Engineer: The target is a bacterial FeS cluster biogenesis domain-containing protein: MIEVTETAAQAVMTSAASNECEGMALRIAARREADSGIQYQMGFDDPREGDAAFESNGVTVVVDPLSRPLLNGLVLDFGELEGVVQFVFINPNDSQG

The starting design is a 94-residue minibinder: NKNHPKRKVKIKQLDDKDEDKGGMFNLLVTIDDDGEDVELEVQLSVDPDEKIVWVLIFVKEKTKKTEEYGEDIVDVLEKKYPGYEFRVTLFPVN

Folding the sequences together gives this model.
Amino acid sequence: MIEVTETAAQAVMTSAASNECEGMALRIAARREADSGIQYQMGFDDPREGDAAFESNGVTVVVDPLSRPLLNGLVLDFGELEGVVQFVFINPNDSQG
Amino acid sequence: NKNHPKRKVKIKQLDDKDEDKGGMFNLLVTIDDDGEDVELEVQLSVDPDEKIVWVLIFVKEKTKKTEEYGEDIVDVLEKKYPGYEFRVTLFPVN
């Protein structure tokens, strides 16, 4: 299960409306790195065959089959981290790398 | 639609990740707009398998000027990611 916080969902939905991406899902992808960390990717994309879909706070997230086991329990947040505005991936499956 | 003035763009990666491997990277972008330095916070999302770069630009407001900044940023990034599809998304934040 993937959670998108209310703050992240608001940022995503506002951006989708402003950028004419309202019909698209939010893709989140993950790949295991050699050092046991997890590499993330995100962006607006169309659903693809084989994707799992999750809905949280009005956002539809799509995840490819390879990413799904790495993202179980992920929380996507949005805010300032160390003074930098960004999307933040809070993932119980992630070592700090 | 390169009719706007070319601007100097400086990109500083704020994390120490290897940007050649794909993933997400935090950038501080400085654009020289007629002698004024404009700083933009950008999150870059790179998919080497699909050859897509998502450019997430955090702005106060989507305007013609901030769209031009997006184009200026892509012009620089295209040199690093040749053959990639760039998808620019402006994230209005207050």
């Amino acid at each position: 299960m993937i959670e998108v916080t209310e703050t992240a969902a608001q940022a995503v939905m506002t951006s989708a409306a402003s950028n004419e991406c309202e019909g698209m899902a939010l893709r989140i992808a993950a790949r295991r790195e050699a050092d046991s960390g997890i590499q993330y990717q995100m962006g607006f994309d169309d659903p693809r065959e084989g994707d799992a879909a999750f809905e949280s706070n009005g956002v539809t997230v799509v995840v490819d089959p390879l990413s799904r086991p790495l993202l179980n329990g992920l929380v996507l947040d949005f805010g300032e981290l160390e003074g930098v505005v960004q999307f933040v991936f809070i993932n119980p499956n992630d070592s700090q790398g | 639609n390169k009719n706007h003035p070319k601007r100097k763009v400086k990109i500083k990666q704020l994390d120490d990740k290897d940007e050649d491997k794909g993933g997400m990277f935090n950038l501080l972008v400085t654009i020289d707009d007629d002698g004024e330095d404009v700083e933009l916070e950008v999150q870059l999302s790179v998919d080497p398998d699909e050859k897509i770069v998502w450019v997430l630009i955090f702005v106060k407001e989507k305007t013609k000027k901030t769209e031009e900044y997006g184009e200026d940023i892509v012009d620089v990034l295209e040199k690093k990611y040749p053959g990639y599809e760039f998808r620019v998304t402006l994230f209005p934040v207050n």

Where do they meet?

Analyst: The site includes the target's strand residues Gln39 to Asp45, Phe78, Val84 to Phe87 and Phe89, a helical stretch from Ala11 to Asn19, and Arg48 in a loop. The binder meets it mainly with its strands. Every structure and effect on binding here comes from a predictive model, not from measurement.

Engineer: What does p.Phe58Asp + p.Val93Thr do to the binder?

Analyst: Predicted binding is far weaker, and the model cannot place the mutant reliably. In the starting design, Phe58 on strand 4 rests against the target's Phe78, Val85, Gln86 and Phe87, and loop residue Val93 also touches Phe78. Charged and polar groups probably suit this greasy patch poorly, though the two effects cannot be separated.

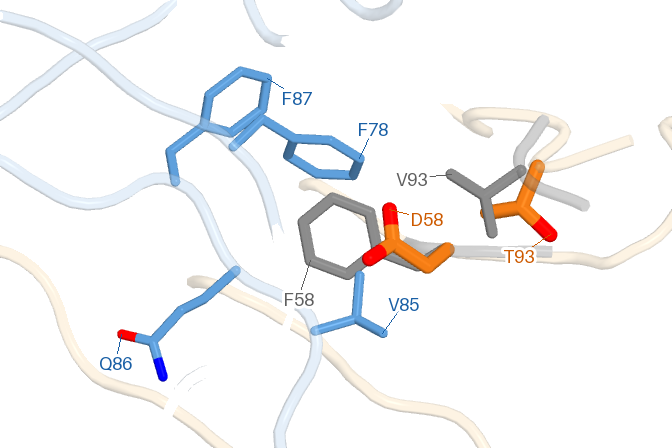
The p.Phe58Asp + p.Val93Thr mutant is overlaid on the earlier pose by target Phe78, Val85, Gln86 and Phe87, with old side chains gray, new ones orange and target residues blue. Each close-up shows one of several predicted models, with close polar atoms joined by dashes; the text counts only contacts that most of the models share.

Engineer: What about the charge reversal p.Glu50Lys, in a loop?

Analyst: Predicted binding hardly changes. Glu50 forms a salt bridge with the target's Arg48, whereas lysine finds no lasting partner. That ion pair seems to contribute little, perhaps because water competes for it.

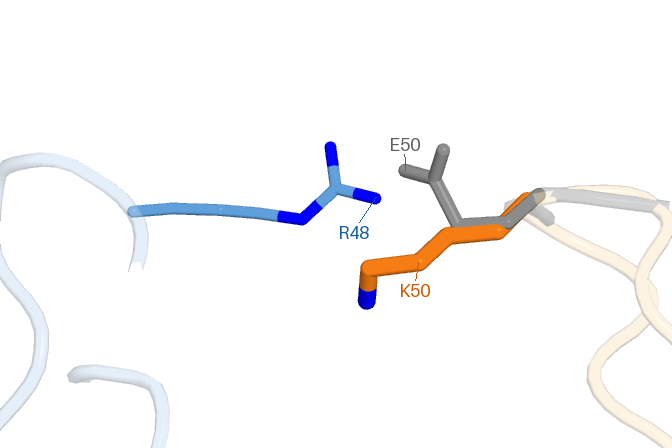
Replacement p.Glu50Lys is shown with target Arg48.

Engineer: And p.Arg87Asn, on strand 5?

Analyst: This mutant is predicted to bind worse. Arg87 hydrogen-bonds to the backbone of the target's Phe44 and pairs with the charge of Asp45. Asparagine, shorter and neutral, does neither, and the binder's Glu50 and Thr89 also lose contacts. Arginine's reach probably helps secure this side.

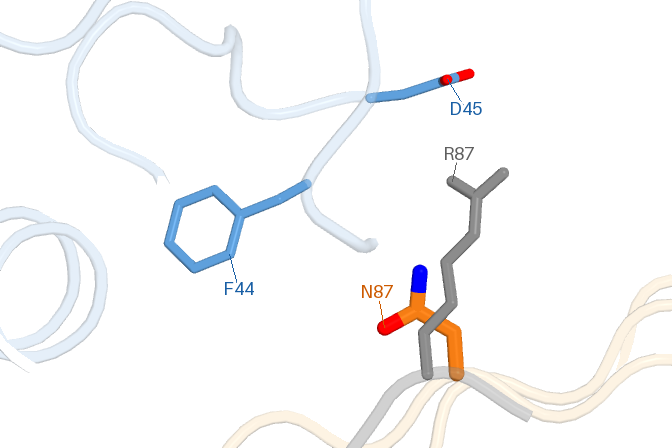
Replacement p.Arg87Asn is shown with target Phe44 and Asp45.

Engineer: How does p.Glu41Ser fare, on strand 3?

Analyst: It comes out level in the prediction. Glu41 lies against the target's Val85 and hydrogen-bonds to its backbone, while serine only grazes it. That bond appears dispensable, although new contacts from the binder's Leu56 and Pro92 may compensate.

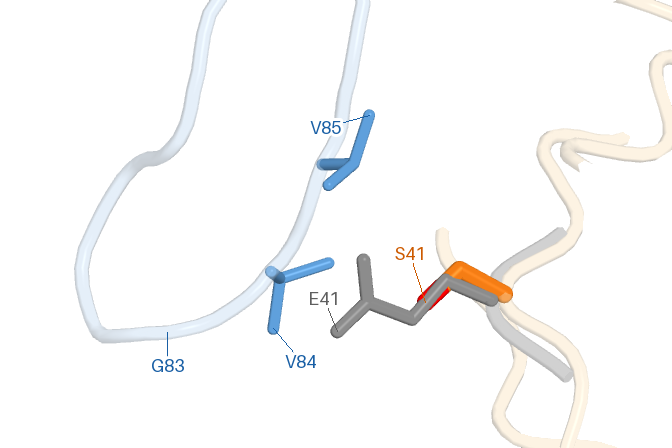
Replacement p.Glu41Ser is shown with target Gly83, Val84 and Val85.

Engineer: What happens with p.Pro48Met + p.Trp54Val?

Analyst: Affinity is expected to stay about the same. Loop residue Pro48 only brushes the target's Gln41, and methionine makes no stable contact. On strand 4, Trp54 covers the target's Met42, Gly43 and Asp45 and hydrogen-bonds to the Phe44 backbone, nearly all of which valine gives up. The binder's Arg87 also loses its salt bridge. Extra packing by Leu56 and Pro92 might offset these surprisingly cheap losses.

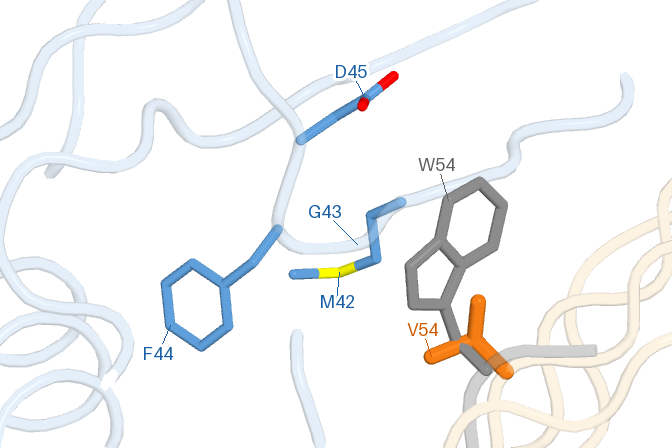
Replacement p.Trp54Val is shown with target Met42, Gly43, Phe44 and Asp45.

Engineer: And p.Asn26Tyr + p.Lys62Arg?

Analyst: The pair is expected to reduce affinity. On strand 2, tyrosine keeps Asn26's hydrogen bond to the target's Gln86 and adds packing there. In its loop, arginine reproduces Lys62's contacts with the target's Ser18. However, the binder's Leu14, Glu41 and Gln43 lose packing against Val84, Val85 and Gln86, respectively. The bulky ring may disturb its neighbours, but neither replacement is tested alone.

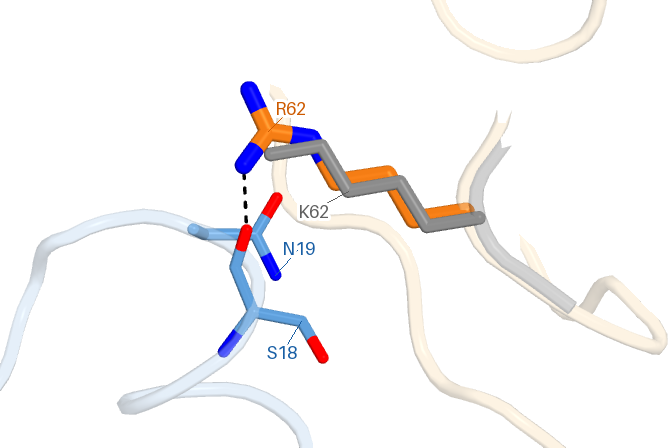
Replacement p.Lys62Arg is shown with target Ser18 and Asn19.

Engineer: What does p.Pro48Asp + p.Phe58Val give?

Analyst: A much poorer predicted binder. Asp48 has no consistent contact, and Val58 reaches only the target's Val85, leaving Phe78, Gln86 and Phe87. The binder's Leu14, Asn26 and Glu41 lose contacts nearby too. A small hydrophobic group probably cannot fill the ring's space, though the aspartate may share the cost.

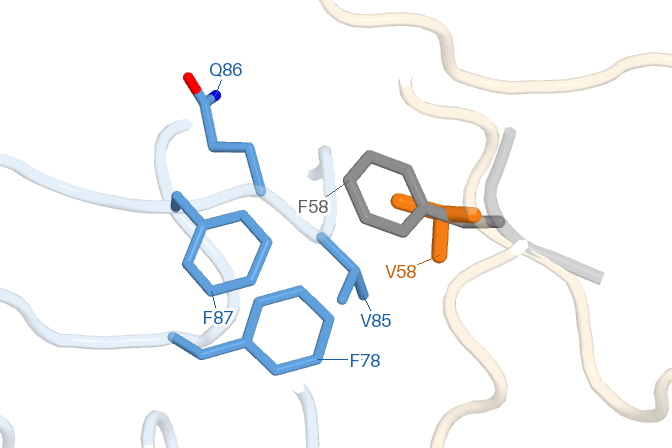
Replacement p.Phe58Val is shown with target Phe78, Val85, Gln86 and Phe87.

Engineer: How about p.Thr89Asn, on strand 5?

Analyst: Predicted binding is stronger, so this mutant replaces the starting design as the current lead. Asparagine sits against the target's Asn19 and Phe44, just as threonine does, and the binder's Asn26 gains contact with Val84. The amide may suit this partly polar spot, but the contacts do not clearly explain the gain.

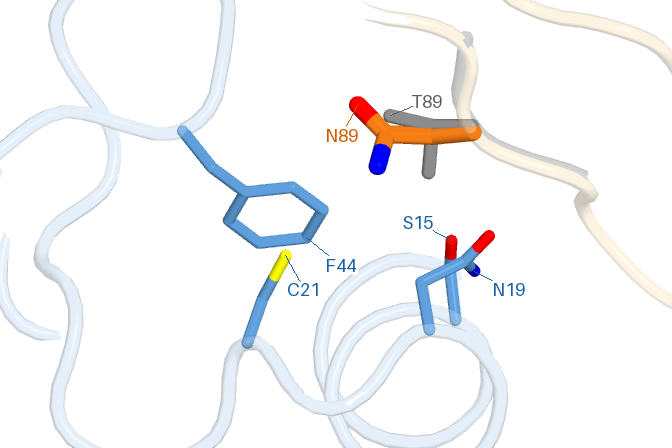
Replacement p.Thr89Asn is shown with target Ser15, Asn19, Cys21 and Phe44.

Engineer: With Asn89 in place, what does p.Asp47His + p.Pro48Gly do?

Analyst: It comes out far behind in the prediction. At the end of strand 3, histidine presses on the target's Gln41, which Asp47 only skims in the current lead. Glycine, like proline, scarcely reaches it. The binder's Trp54 loses its Met42 contact and Phe44 hydrogen bond, but the Val54 mutant tolerates similar losses. Swapping rigid proline for flexible glycine may loosen the loop, though histidine could equally be responsible.

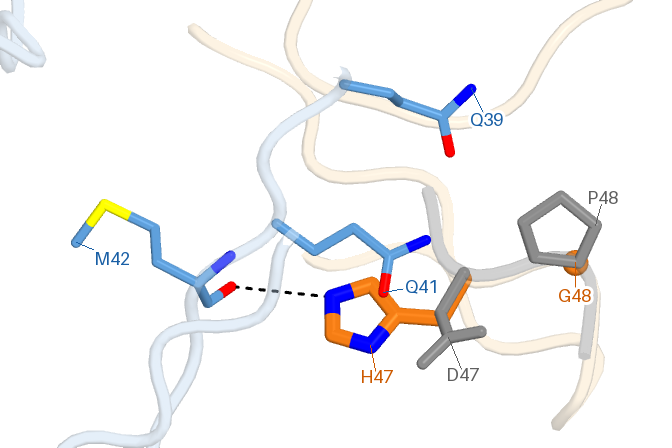
Replacements p.Asp47His + p.Pro48Gly are shown with target Gln39, Gln41 and Met42.

Engineer: And p.Leu56Ile + p.Lys62Arg?

Analyst: That mutant is predicted to bind much worse. Leu56 on strand 4 touches the target's Met42 and Phe87, while isoleucine keeps only Phe87. Arg62 again preserves the Ser18 contacts. Isoleucine branches closer to the backbone and may fit less well, but arginine now appears in two weaker predicted binders and cannot be cleared.

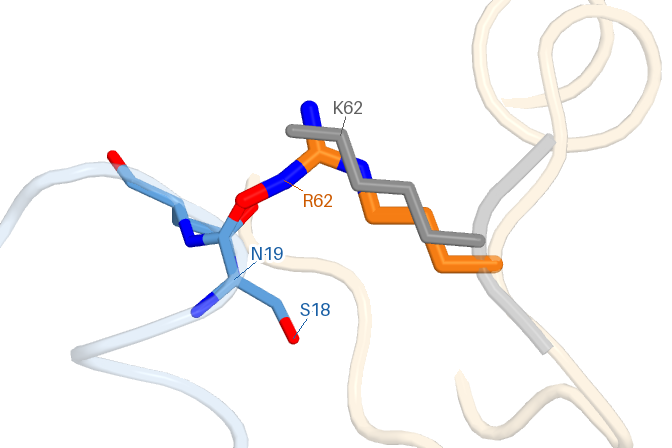
Replacement p.Lys62Arg is shown with target Ser18 and Asn19.

Engineer: Returning to binder position 41, what about p.Glu41Asn?

Analyst: The prediction shows no real difference. Asparagine keeps the hydrogen bond to the target's Val85 backbone and shifts its packing to Val84, which the binder's Asn26 lets go of. Taken with serine, this suggests the position needs neither length nor charge.

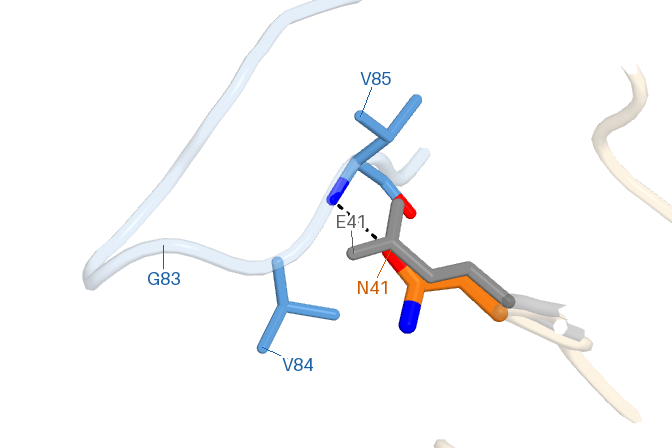
Replacement p.Glu41Asn is shown with target Gly83, Val84 and Val85.

Engineer: What does p.Glu39Lys do, on the same strand?

Analyst: It leaves predicted binding essentially unchanged. Neither side chain stays in touch with the target, which is probably why reversing the charge matters so little.

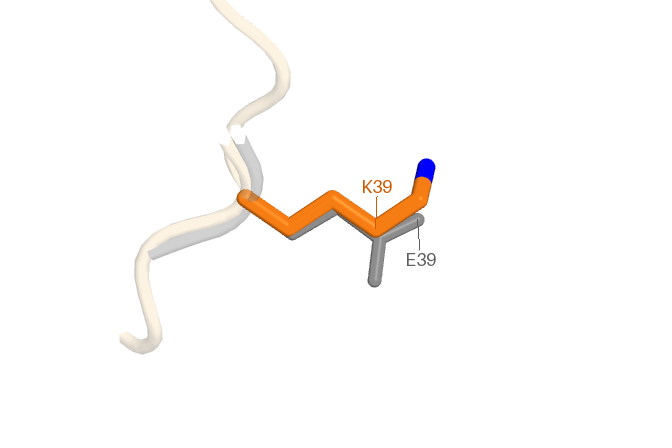
Replacement p.Glu39Lys is shown, with no target residue near enough to draw.

Engineer: And p.Lys10Arg, on strand 1?

Analyst: The mutant is expected to bind about as well as the current lead. The positive charge is kept, and neither residue engages the target.

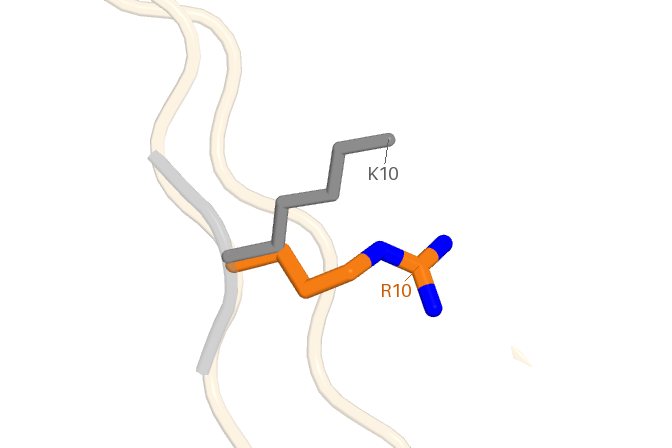
Replacement p.Lys10Arg is shown, with no target residue in range to draw.

Engineer: How does p.Phe58Trp fare?

Analyst: It is expected to reduce affinity sharply, and no dependable binding pose emerges. The double ring may be too large for the space phenylalanine occupies against the target's Phe78, Val85, Gln86 and Phe87. Together with the aspartate and valine mutants, this single replacement suggests that shape matters as well as hydrophobicity.

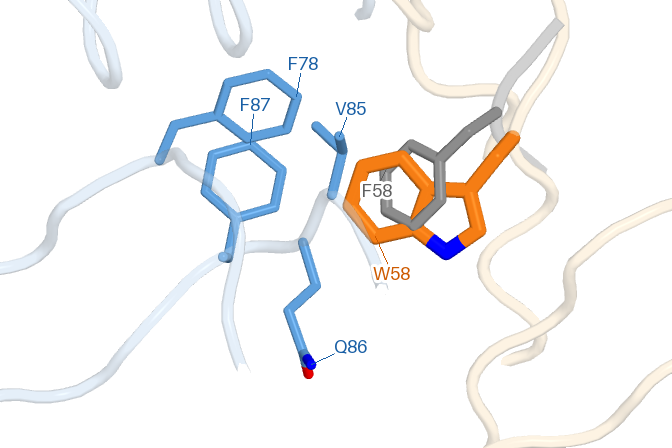
Replacement p.Phe58Trp is shown with target Phe78, Val85, Gln86 and Phe87.

Engineer: What about p.Gln43Arg, on strand 3?

Analyst: Predicted binding is much weaker. Gln43 lies along the target's Gln86 and Phe87 and hydrogen-bonds to the Phe87 backbone. Arginine loses that bond and only brushes Val84 and Gln86, while the binder's Phe58 slips off Gln86 and Asn26 off Val84. The spot seems to need a compact, neutral amide that can satisfy the target's backbone.

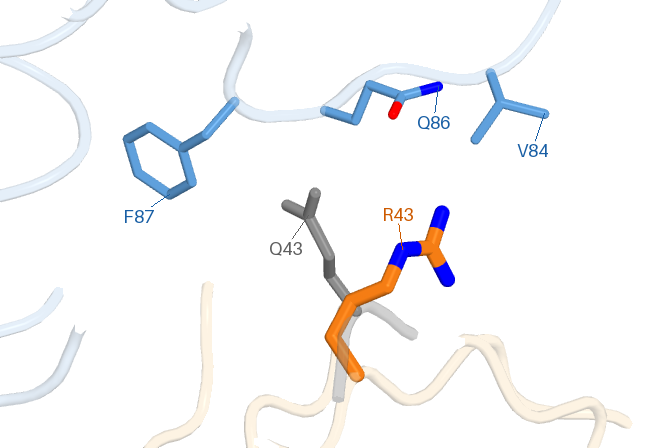
Replacement p.Gln43Arg is shown with target Val84, Gln86 and Phe87.

Engineer: And p.Asn1Ser + p.Val93Leu?

Analyst: This mutant comes out ahead in the prediction and becomes the current lead, keeping Asn89. Neither residue at the binder's N-terminus holds on to the target. Val93 touches only the target's Phe78, whereas the longer leucine reaches Val85 as well. Fuller cover of that hydrophobic patch is the likely cause, though the replacements are not tested separately.

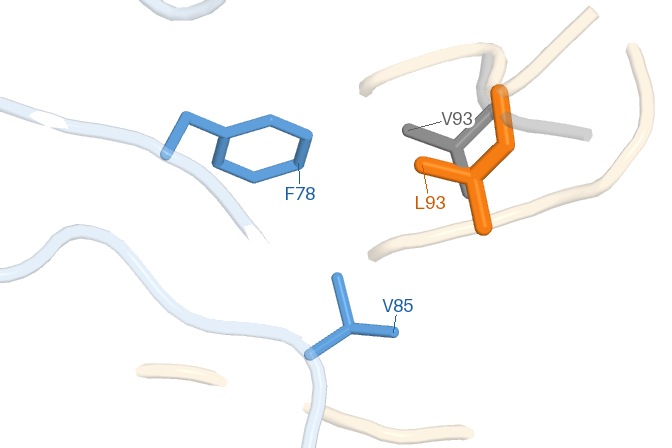
Replacement p.Val93Leu is shown with target Phe78 and Val85.

Engineer: What does p.Ile52Tyr do, on strand 4?

Analyst: It makes a far poorer predicted binder. Both side chains merely skim the target's Arg48. Elsewhere, the binder's Glu50 loses packing against Arg48 and Leu93 against Val85, while Asp47 gains it against Gln41. The larger ring may shift the binder, but these small changes do not account for so large a drop.

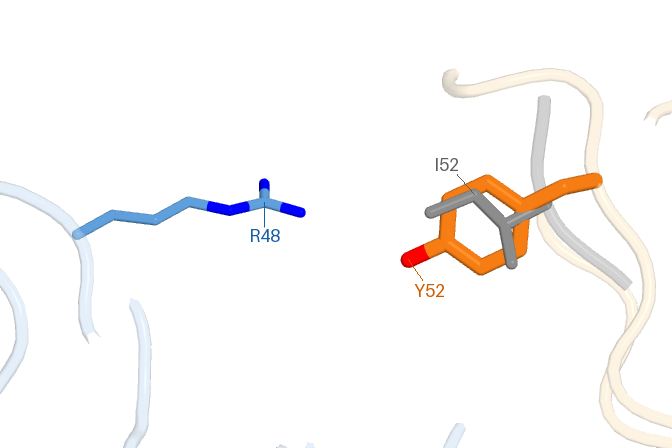
Replacement p.Ile52Tyr is shown with target Arg48.

Engineer: Which design is best overall?

Analyst: The one carrying p.Asn1Ser + p.Thr89Asn + p.Val93Leu. It is predicted to bind far better than the starting design, with a confidently modelled interface.

Its sequence is: SKNHPKRKVKIKQLDDKDEDKGGMFNLLVTIDDDGEDVELEVQLSVDPDEKIVWVLIFVKEKTKKTEEYGEDIVDVLEKKYPGYEFRVNLFPLN

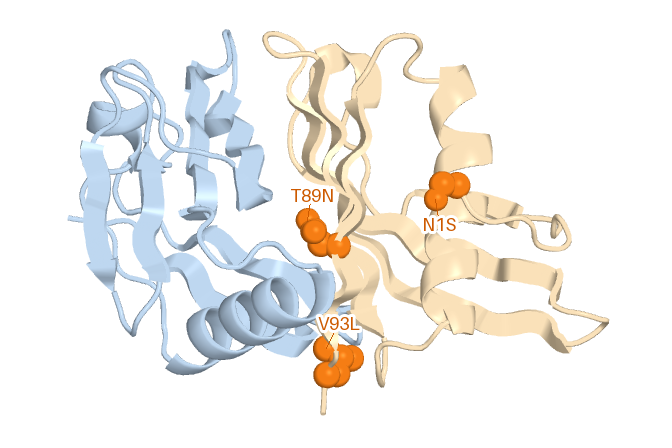
The whole final complex is shown with the target pale blue, the binder pale orange and side chains that differ from the start as orange spheres.

Engineer: So what does this target want from a binder?

Analyst: The predictions favor close-fitting hydrophobic cover of the target's Phe78, Val85 and Phe87, with phenylalanine at binder position 58 and probably leucine at 56 and 93. They also favor polar groups that reach the target's backbone, namely Gln43 to Phe87 and Arg87 to Phe44, along with asparagine at binder position 89, beside the target's Asn19 and Phe44. The binder's Met24 pairs backbones with the target's Tyr40, and its Phe91 rests against Ala11, Ser15 and Phe87, but neither is varied here.

Binder positions 10, 39, 41 and 50 tolerate the replacements tried, as does 54 in one paired mutant. The predictions argue against resizing or charging position 58, arginine at 43, asparagine at 87 and tyrosine at 52. They also advise caution with Tyr26, Arg62 and the His47 and Gly48 pair, whose individual effects remain unresolved.